The starting design is an antibody Fv modelled against a bacterial DUF2442 domain-containing protein, with loops from both VH and VL resting on the target. Nothing is measured in a lab: the structures are predicted, and a computed interface score decides each effect.

Target sequence: MEFLPSVIRAEYRGGYRLHLTFNDNSQGTVDFARWFNGPIFEPLKDQGYFRRFFLEGGTVSWPNGADIAPETLYEHATSGQPA

Starting design: VH: DVQLQESGPSLVKPSQTLSLTCSVTGDSITNKMWSWIRKFPGNRLEYMGYVNYEGDSGYNPSLKSRISITRDTSKNQYYLDLNSVTTEDTATYYCANEKYPYWGQGTLVTVSA VL: DIVLTQSPATLSVTPGNSVSLSCRASQSVYRSLHWYQQKSHESPRLLIKFASIPASGIPSRFSGSGSGTDFTLSINSVETEDFGMYFCQQIHPELDTFGGGTKLEIK

Modelled complex:
Amino acid sequence: MEFLPSVIRAEYRGGYRLHLTFNDNSQGTVDFARWFNGPIFEPLKDQGYFRRFFLEGGTVSWPNGADIAPETLYEHATSGQPA
Amino acid sequence: DVQLQESGPSLVKPSQTLSLTCSVTGDSITNKMWSWIRKFPGNRLEYMGYVNYEGDSGYNPSLKSRISITRDTSKNQYYLDLNSVTTEDTATYYCANEKYPYWGQGTLVTVSA
Amino acid sequence: DIVLTQSPATLSVTPGNSVSLSCRASQSVYRSLHWYQQKSHESPRLLIKFASIPASGIPSRFSGSGSGTDFTLSINSVETEDFGMYFCQQIHPELDTFGGGTKLEIK
């Protein structure tokens, strides 16, 4: 059985961090600065623009078309949590 | 289908506050970012500002001291308040979703004594 | 602010001919630029998103190209319903801005 993570809520936590809730109700805070490479992500280095995020396609997206795969966000949001 | 409808007065006197409502049907306003845009006589478009999915607002610096954009998620509406209007604020006002082809019909607001 | 300069301001064309409309940005917006059509007494209609991606339901005669600072909207074989105003819009970290528009009119 294959689980397909989907972001159902995102909350700004300062800097480039969002607290994400997934469709299985797991949660975690992710620092997006690690992905700010390449032209599509360069505008997100402006924190004002970073805060213009929204949810689309089960993941976090920005008006310029930037997004991160939901599976990638799930991995980072849950990997540091105590068992 | 998503629909946006602007409502409010068509005539406002100078120095008063212009207040407009955007009613959204077919989607929740908490899912996306919503904006106000106006078109002046002569076809110039101006982006006025937005309310984001968390309810925070950002504004065009040229309007910053006079503008407020807010929302009411229980009514699925968002609002424009523009203070201290002059005849130069005469325009057609649109509510819009920034990323999709969802624009309201527009409402002409005339500022005249 | 990022200034978008559209040219020409007015373009007269005989139906059946093809045209290109220009939008130039004062600094790079990568591919974060949209094209709209607006006919008299109508709301803007999204034609091309992110420089080159057609919006849903847009006729294939409309296409977009460019990146960075120089963008082009092309209309192959202009039809009578295509006359009206065309605007570009940039989505950038500061403030979204619009070009001044190009009026496409019958020759």

Numbering is sequential along each chain, with no antibody scheme. Binder residues carry VH or VL, and all others belong to the target.

VH Glu54 and VH Asp56 form salt bridges with target Arg51, while VH Glu98 and VL Asp96 pair with Arg52. VH Lys99 pairs with Glu56. Nearby, VL Phe50 and VL Ile91 cover the target loop from Pro63 to Gly65, and VL Tyr30 lies against Pro39 and Ile40.

## Design 1: VH 56

What does VH Asp56 to Glu do in CDR-H2?

The score is about the same, so the starting design remains the current lead. The aspartate pairs with target Arg51. Glutamate keeps the charge, but this design cannot be placed reliably enough to tell whether the bridge survives.

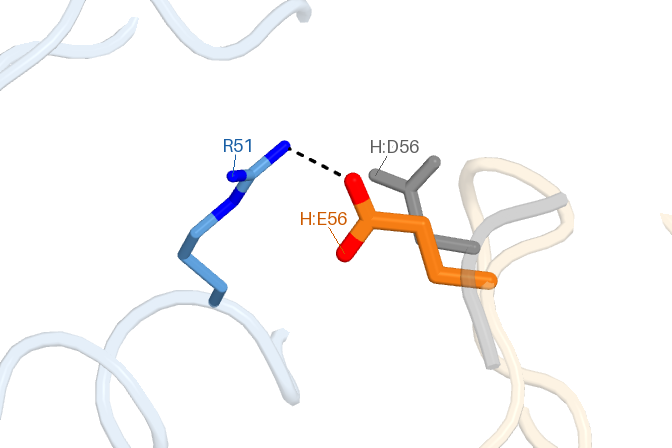
VH Asp56 to Glu, with the old side chain gray, the new one orange and target Arg51 blue. The close-ups each come from a single predicted structure, whose polar contacts are dashed; the text goes by what most predictions agree on, which may be fewer bonds.

## Design 2: VL 50 and 96

How do VL Phe50 to Leu and VL Asp96 to Asn fare together?

The predicted effect is negative, and neither is kept. The CDR-L2 ring over target Asn64 and Gly65 goes, as does the CDR-L3 charge facing Arg52. Either loss could matter, and the new pose is uncertain.

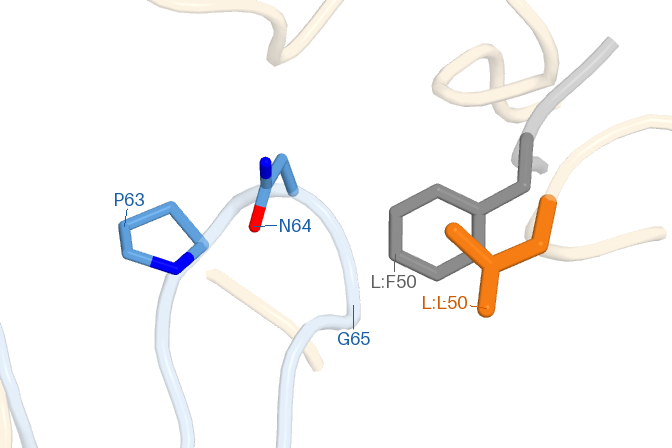
VL Phe50 to Leu beside target Pro63, Asn64 and Gly65.

## Design 3: VL 93

What follows from VL Pro93 to Ser in CDR-L3?

Predicted affinity increases, making this the current lead. Both residues only graze the target, so removing proline may help by letting the loop resettle. VH Tyr47 gains a hydrogen bond to Arg52 and VL Glu94 meets Gly48, although VH Glu54 loses its bridge to Arg51 and VL Ser32 its bond to Asn64.

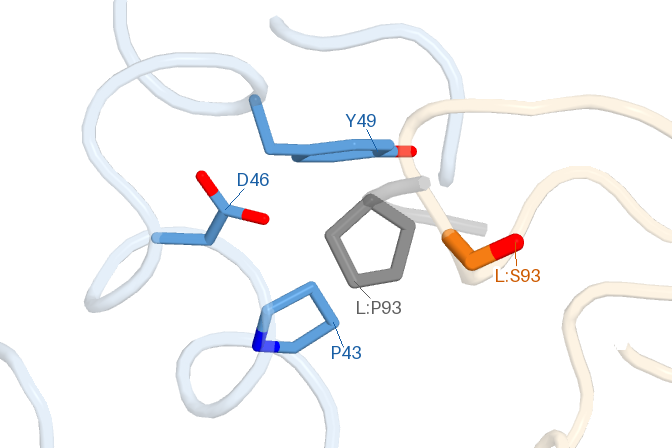
VL Pro93 to Ser near target Pro43, Asp46 and Tyr49.

## Design 4: VL 92

How does the neighboring substitution, VL His92 to Tyr, compare?

It is superior by the score and is kept. Like histidine, tyrosine rests on target Pro43, but it also hydrogen-bonds to the Pro39 backbone, plausibly through the reach of its hydroxyl. Its own backbone bonds to Tyr49 and Asn64, while VL Ser32 and VL Ile91 gain bonds to Asn64.

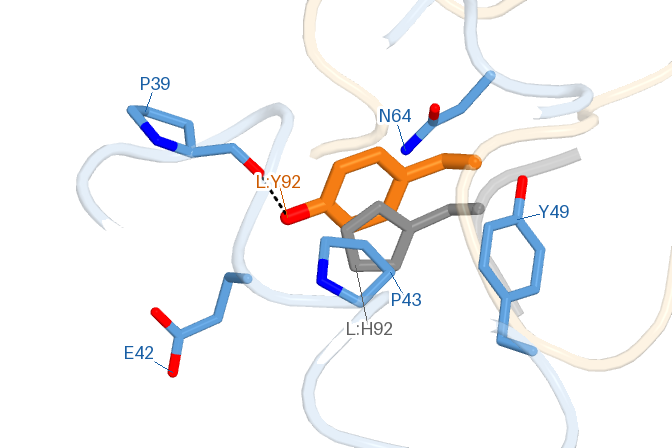
VL His92 to Tyr among target Pro39, Pro43, Tyr49 and Asn64.

## Design 5: Four loops

What happens with VH Asn52 to Asp, VH Glu98 to Lys, VL Tyr30 to Glu and VL Phe50 to Trp?

Predicted affinity decreases sharply, and the set is dropped. The original residues touch the target's Arg51 backbone, Phe54, Pro39 and Asn64, respectively. A new positive charge near Arg52 may be costly, but without a dependable pose or separate tests, the cause stays open.

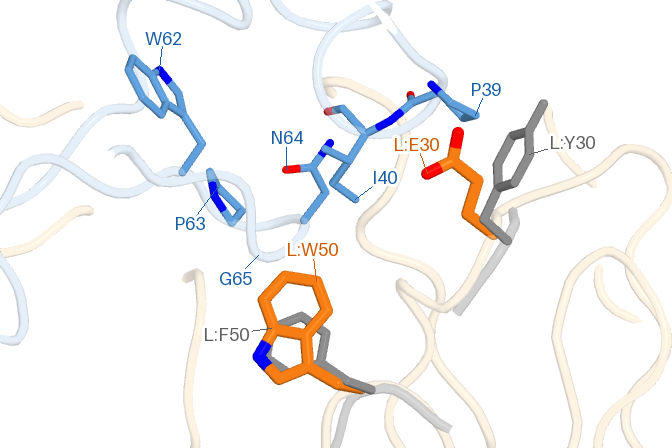
VL Phe50 to Trp and VL Tyr30 to Glu, laid onto the earlier pose near target Pro39, Ile40 and Asn64.

## Design 6: VH 33

Does VH Met33 to Glu in CDR-H1 help or hurt?

It is predicted to destabilize the complex, so methionine stays. Glutamate still lies against target Arg52 and even adds a salt bridge. However, VH Glu54 loses its hold on Tyr12, and VL Tyr92 its backbone bond to Asn64. The new bridge may not repay these losses and the cost of partly burying a charge.

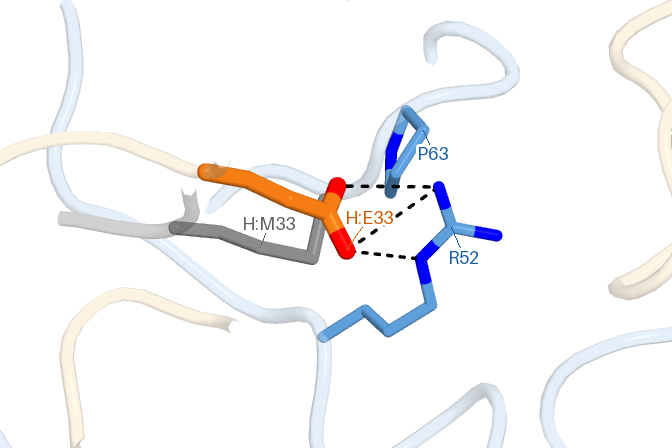
VH Met33 to Glu beside target Arg52 and Pro63.

## Design 7: VL 30 and 92

What is the effect of VL Tyr30 to Phe with VL Tyr92 to Lys?

The predicted effect is strongly negative, and the current lead stands. Both tyrosines contact target Pro39, and VL Tyr92 also covers Pro43. Losing that ring is a plausible cause, though the substitutions are not separated and no trustworthy pose emerges.

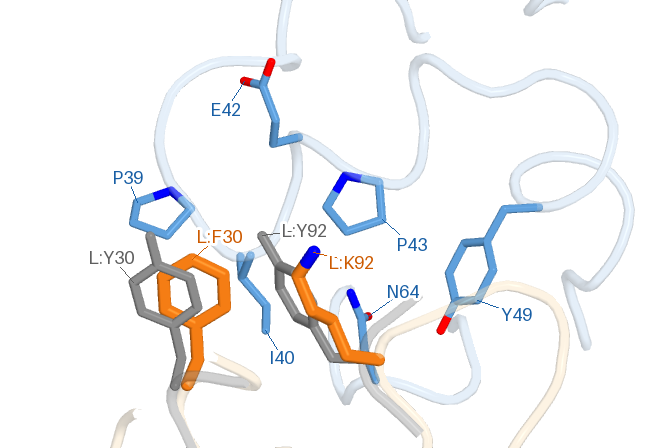
VL Tyr92 to Lys and VL Tyr30 to Phe, laid onto the earlier pose near target Pro39, Pro43 and Tyr49.

## Design 8: VL 50 and 93

Where do VL Phe50 to Gly and VL Ser93 to Glu leave the design?

It is far inferior by the score and is discarded. Glycine removes the ring covering target Asn64 and Gly65, while glutamate puts an acid in the vicinity of Asp46. Either could hurt, but the pose is unresolved.

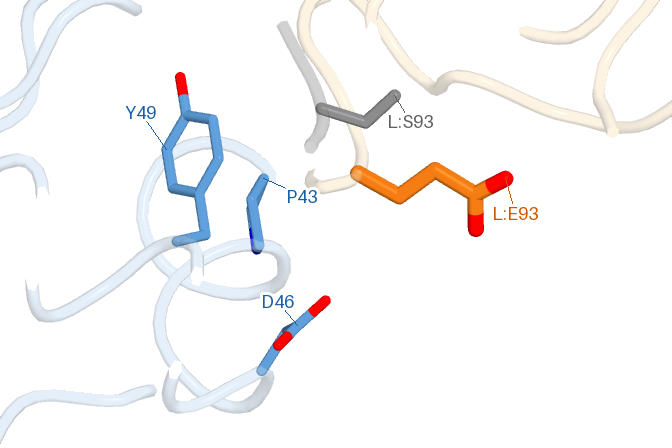
VL Ser93 to Glu near target Pro43, Asp46 and Tyr49.

## Design 9: VH 53 and VL 91

What comes of VH Tyr53 to Asn with VL Ile91 to Ser?

The pair is predicted to stabilize the complex and is carried forward. In CDR-H2, asparagine still touches target Phe53 and trades packing against Ala10 for a hydrogen bond to its backbone. In CDR-L3, serine stays against Pro63 and adds a bond to that backbone. Small polar groups seem to suit these exposed backbone sites, though neither earns separate credit.

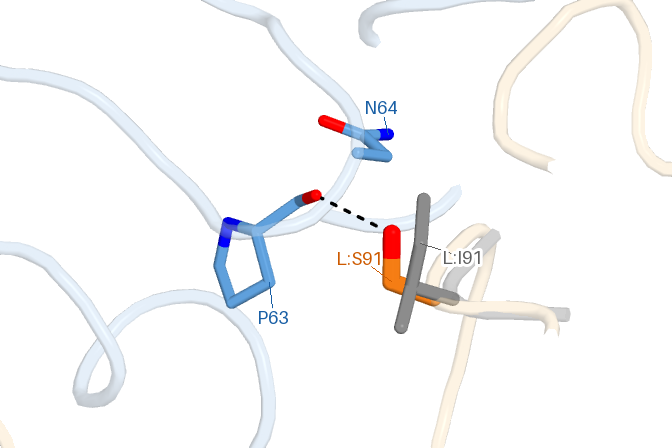
VL Ile91 to Ser beside target Pro63 and Asn64.

## Design 10: VH 99 and 100

How do VH Lys99 to Arg and VH Tyr100 to Asn perform in CDR-H3?

Predicted affinity increases, and both join the current lead. Neither old residue holds a steady contact in the preceding lead. Arginine, with its broad charged tip, lies against target Phe54, forms a salt bridge with Glu56 and hydrogen-bonds to the Trp62 backbone. It is the likelier contributor, although the asparagine, with no lasting contact, could act indirectly.

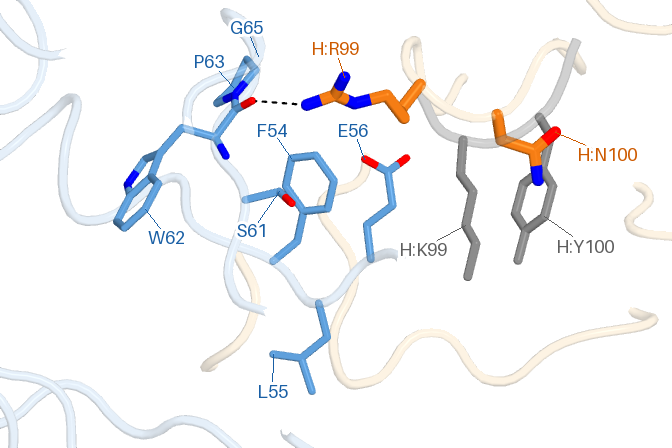
VH Lys99 to Arg and VH Tyr100 to Asn, with target Phe54, Glu56 and Trp62.

## Design 11: VH 32 and VL 92

What results from VH Lys32 to Leu with VL Tyr92 to Gly?

Predicted affinity decreases steeply, so neither is kept. The CDR-H1 leucine touches target Glu56 and takes over a backbone bond to Leu55 from VH Asn31. Glycine gives up the tyrosine's hydrogen bonds and its packing against Pro39 and Pro43, which probably outweighs any gain.

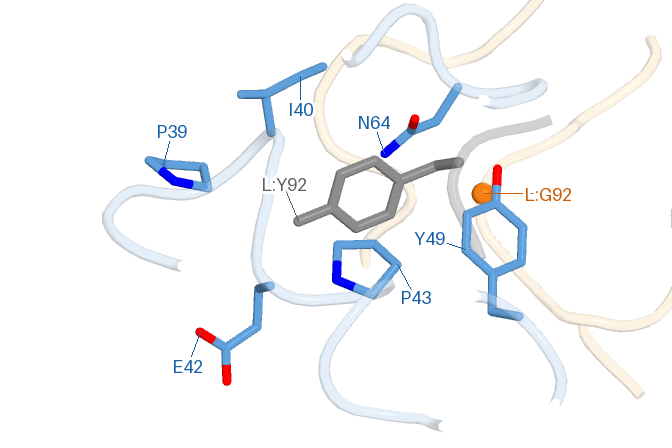
VL Tyr92 to Gly among target Pro39, Pro43, Tyr49 and Asn64.

## Design 12: CDR-L1 and CDR-L3

What about VL Tyr30 to Asp, VL Ser32 to Ala, VL Glu94 to Leu and VL Leu95 to Phe?

The predicted effect is positive, and this becomes the current lead. VL Leu94 adds packing against target Gly48 and Tyr49 and removes an acid near Asp46, which may explain the gain. VL Asp30 keeps contact with Pro39 and VL Ala32 with Asn64, while VL Phe95 only brushes Arg52. The set advances despite losing hydrogen bonds to Asn64 and Tyr49.

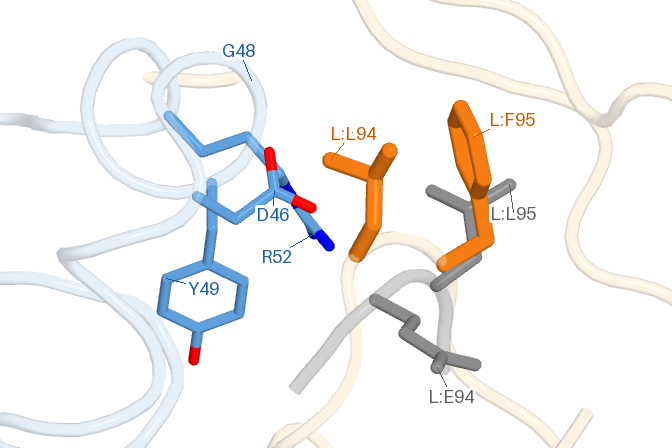
VL Glu94 to Leu and VL Leu95 to Phe near target Asp46, Gly48, Tyr49 and Arg52.

## Design 13: CDR-H2 and CDR-L3

How do VH Asn53 to Trp, VH Glu54 to Trp, VL Leu94 to Arg and VL Phe95 to Glu combine?

The design is inferior by the score and is set aside. The tryptophans lie against target Phe53 and its neighbors but forfeit bonds to the Ala10 and Tyr12 backbones. VH Asn31 and VH Asn52 also lose backbone bonds. Gains elsewhere, including a bridge from VL Arg94 to Asp46, apparently fall short.

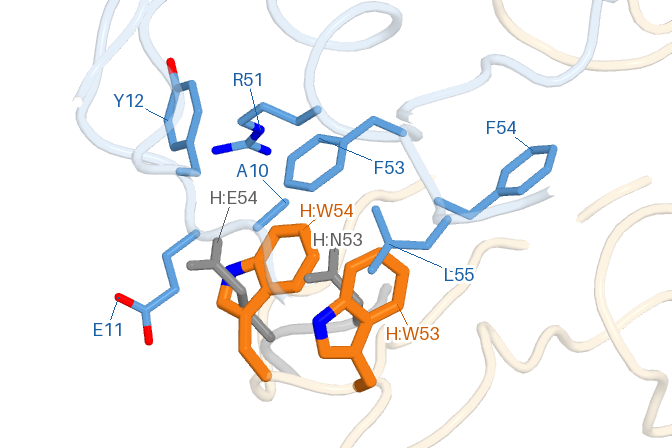
VH Glu54 to Trp and VH Asn53 to Trp beside target Ala10, Tyr12 and Phe53.

## Design 14: VH 56 and 98, VL 30 and 50

What follows from VH Asp56 to Glu, VH Glu98 to Tyr, VL Asp30 to Asn and VL Phe50 to Tyr?

They are predicted to destabilize the complex greatly, and none is kept. VH Glu56 retains the bridge to target Arg51 and VL Tyr50 the loop packing, while VL Asn30 scarcely reaches Pro39. VH Tyr98 still touches Phe54 and Pro63 but loses the Arg52 bridge. That is a likely cost, alongside lost backbone bonds to Leu55 and Arg51.

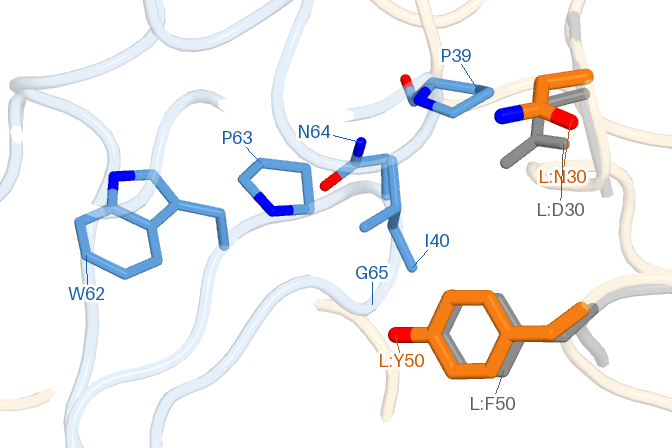
VL Phe50 to Tyr and VL Asp30 to Asn near target Pro39, Asn64 and Gly65.

## Design 15: VH 56 and VL 94

Which way do VH Asp56 to Glu and VL Leu94 to Glu move the prediction?

Predicted affinity decreases, and the current lead holds. VH Glu56 keeps the target Arg51 bridge and makes little difference alone in Design 1. Suspicion therefore falls on VL Glu94, which loses packing against Tyr49 and brings a like charge close to Asp46. VL Tyr92 also loses its bond to Pro39.

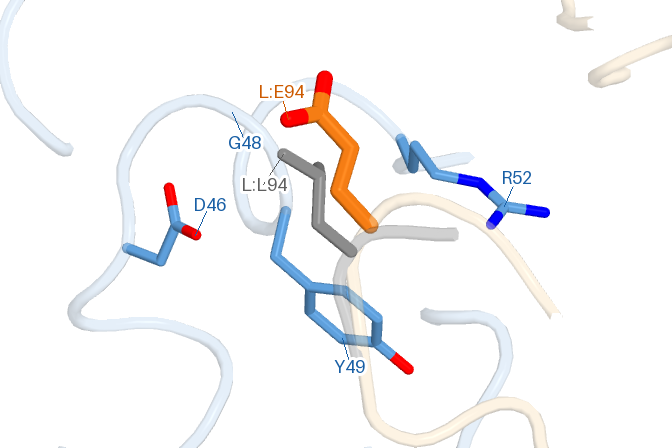
VL Leu94 to Glu near target Asp46, Gly48 and Tyr49.

## Design 16: VH 33, VL 50, 93 and 94

What do VH Met33 to Val, VL Phe50 to Glu, VL Ser93 to Glu and VL Leu94 to Ile produce?

Their predicted effect is strongly negative, and all are dropped. Valine and isoleucine preserve the old contacts, and VL Glu93 remains peripheral. VL Glu50 no longer covers target Asn64, and the bonds from VH Arg99 to Trp62 and VL Tyr92 to Pro39 disappear. The new acids are plausible but unproven causes.

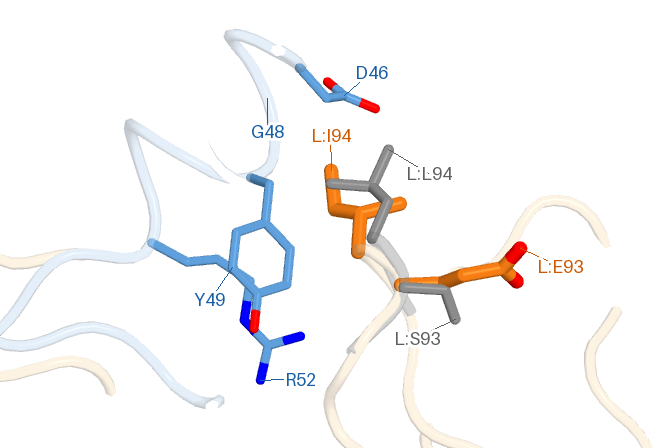
VL Leu94 to Ile and VL Ser93 to Glu near target Asp46, Tyr49 and Arg52.

## Design 17: VH 50, VL 50, 91 and 95

How does a design with VH Tyr50 to Leu, VL Phe50 to Trp, VL Ser91 to Asp and VL Phe95 to Trp fare?

By the score it is far inferior, and it goes no further. It removes a ring from target Arg52 and adds bulk and charge beside the Pro63 to Gly65 loop. Crowding is possible, but the pose is too uncertain to show a cause.

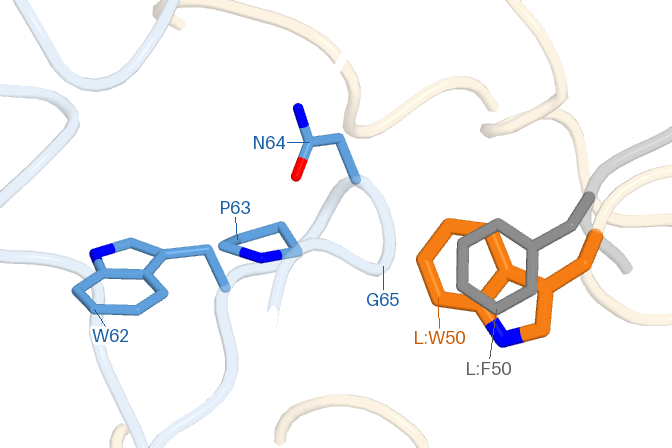
VL Phe50 to Trp beside target Trp62, Pro63, Asn64 and Gly65.

## Design 18: VH 53

What does restoring the original residue, VH Asn53 to Tyr, do?

Predicted affinity is essentially unchanged, so asparagine stays. Tyrosine exchanges the bond to the target Ala10 backbone for packing against Ala10 and Leu55, while VH Asn31 loses Leu55. This even trade hints that VL Ser91 supplies more of the gain in Design 9.

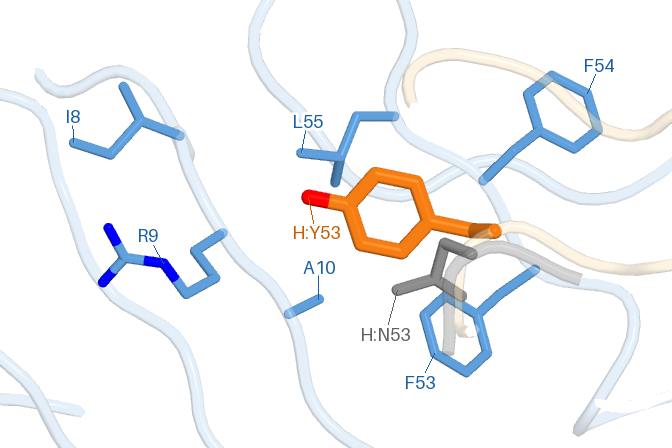
VH Asn53 to Tyr beside target Ala10, Phe53 and Leu55.

## What this target wants

Design 12 is the overall best, far superior to the start by the score, with a confidently predicted interface.

Final sequence: VH: DVQLQESGPSLVKPSQTLSLTCSVTGDSITNKMWSWIRKFPGNRLEYMGYVNNEGDSGYNPSLKSRISITRDTSKNQYYLDLNSVTTEDTATYYCANERNPYWGQGTLVTVSA VL: DIVLTQSPATLSVTPGNSVSLSCRASQSVDRALHWYQQKSHESPRLLIKFASIPASGIPSRFSGSGSGTDFTLSINSVETEDFGMYFCQQSYSLFDTFGGGTKLEIK

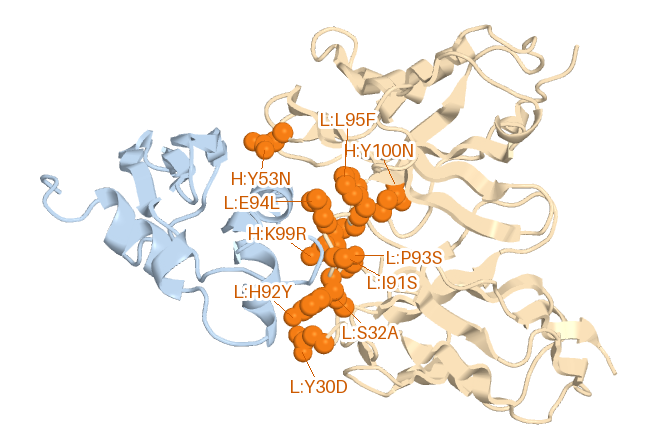
The final complex, with the target pale blue, the binder pale orange and side chains that differ from the start as orange spheres.

The predictions favor complementary charges: acids at VH 56 for target Arg51 and at VH 98 and VL 96 for Arg52, plus arginine at VH 99 for Glu56. They also favor hydrogen bonds to the target backbone from VH Asn31, VH Asn52, VH Glu54 and a small polar VL Ser91. VH 53 accepts asparagine or tyrosine.

For packing, they favor tyrosine at VL 92 by Pro39 and Pro43, with serine rather than proline at VL 93. Leucine suits VL 94 against Gly48 and Tyr49, methionine suits VH 33 against Arg52, and phenylalanine suits VL 50 over Asn64 and Gly65. Every design replacing that phenylalanine scores lower, though none changes it alone.

The predictions disfavor glutamate at VH 33, even with its added salt bridge. Less directly, the combined substitutions argue against acids at VL 93 or VL 94 near target Asp46, against losing the VL 92 ring or the VH 98 charge, and against bulky CDR-H2 residues that sacrifice backbone hydrogen bonds.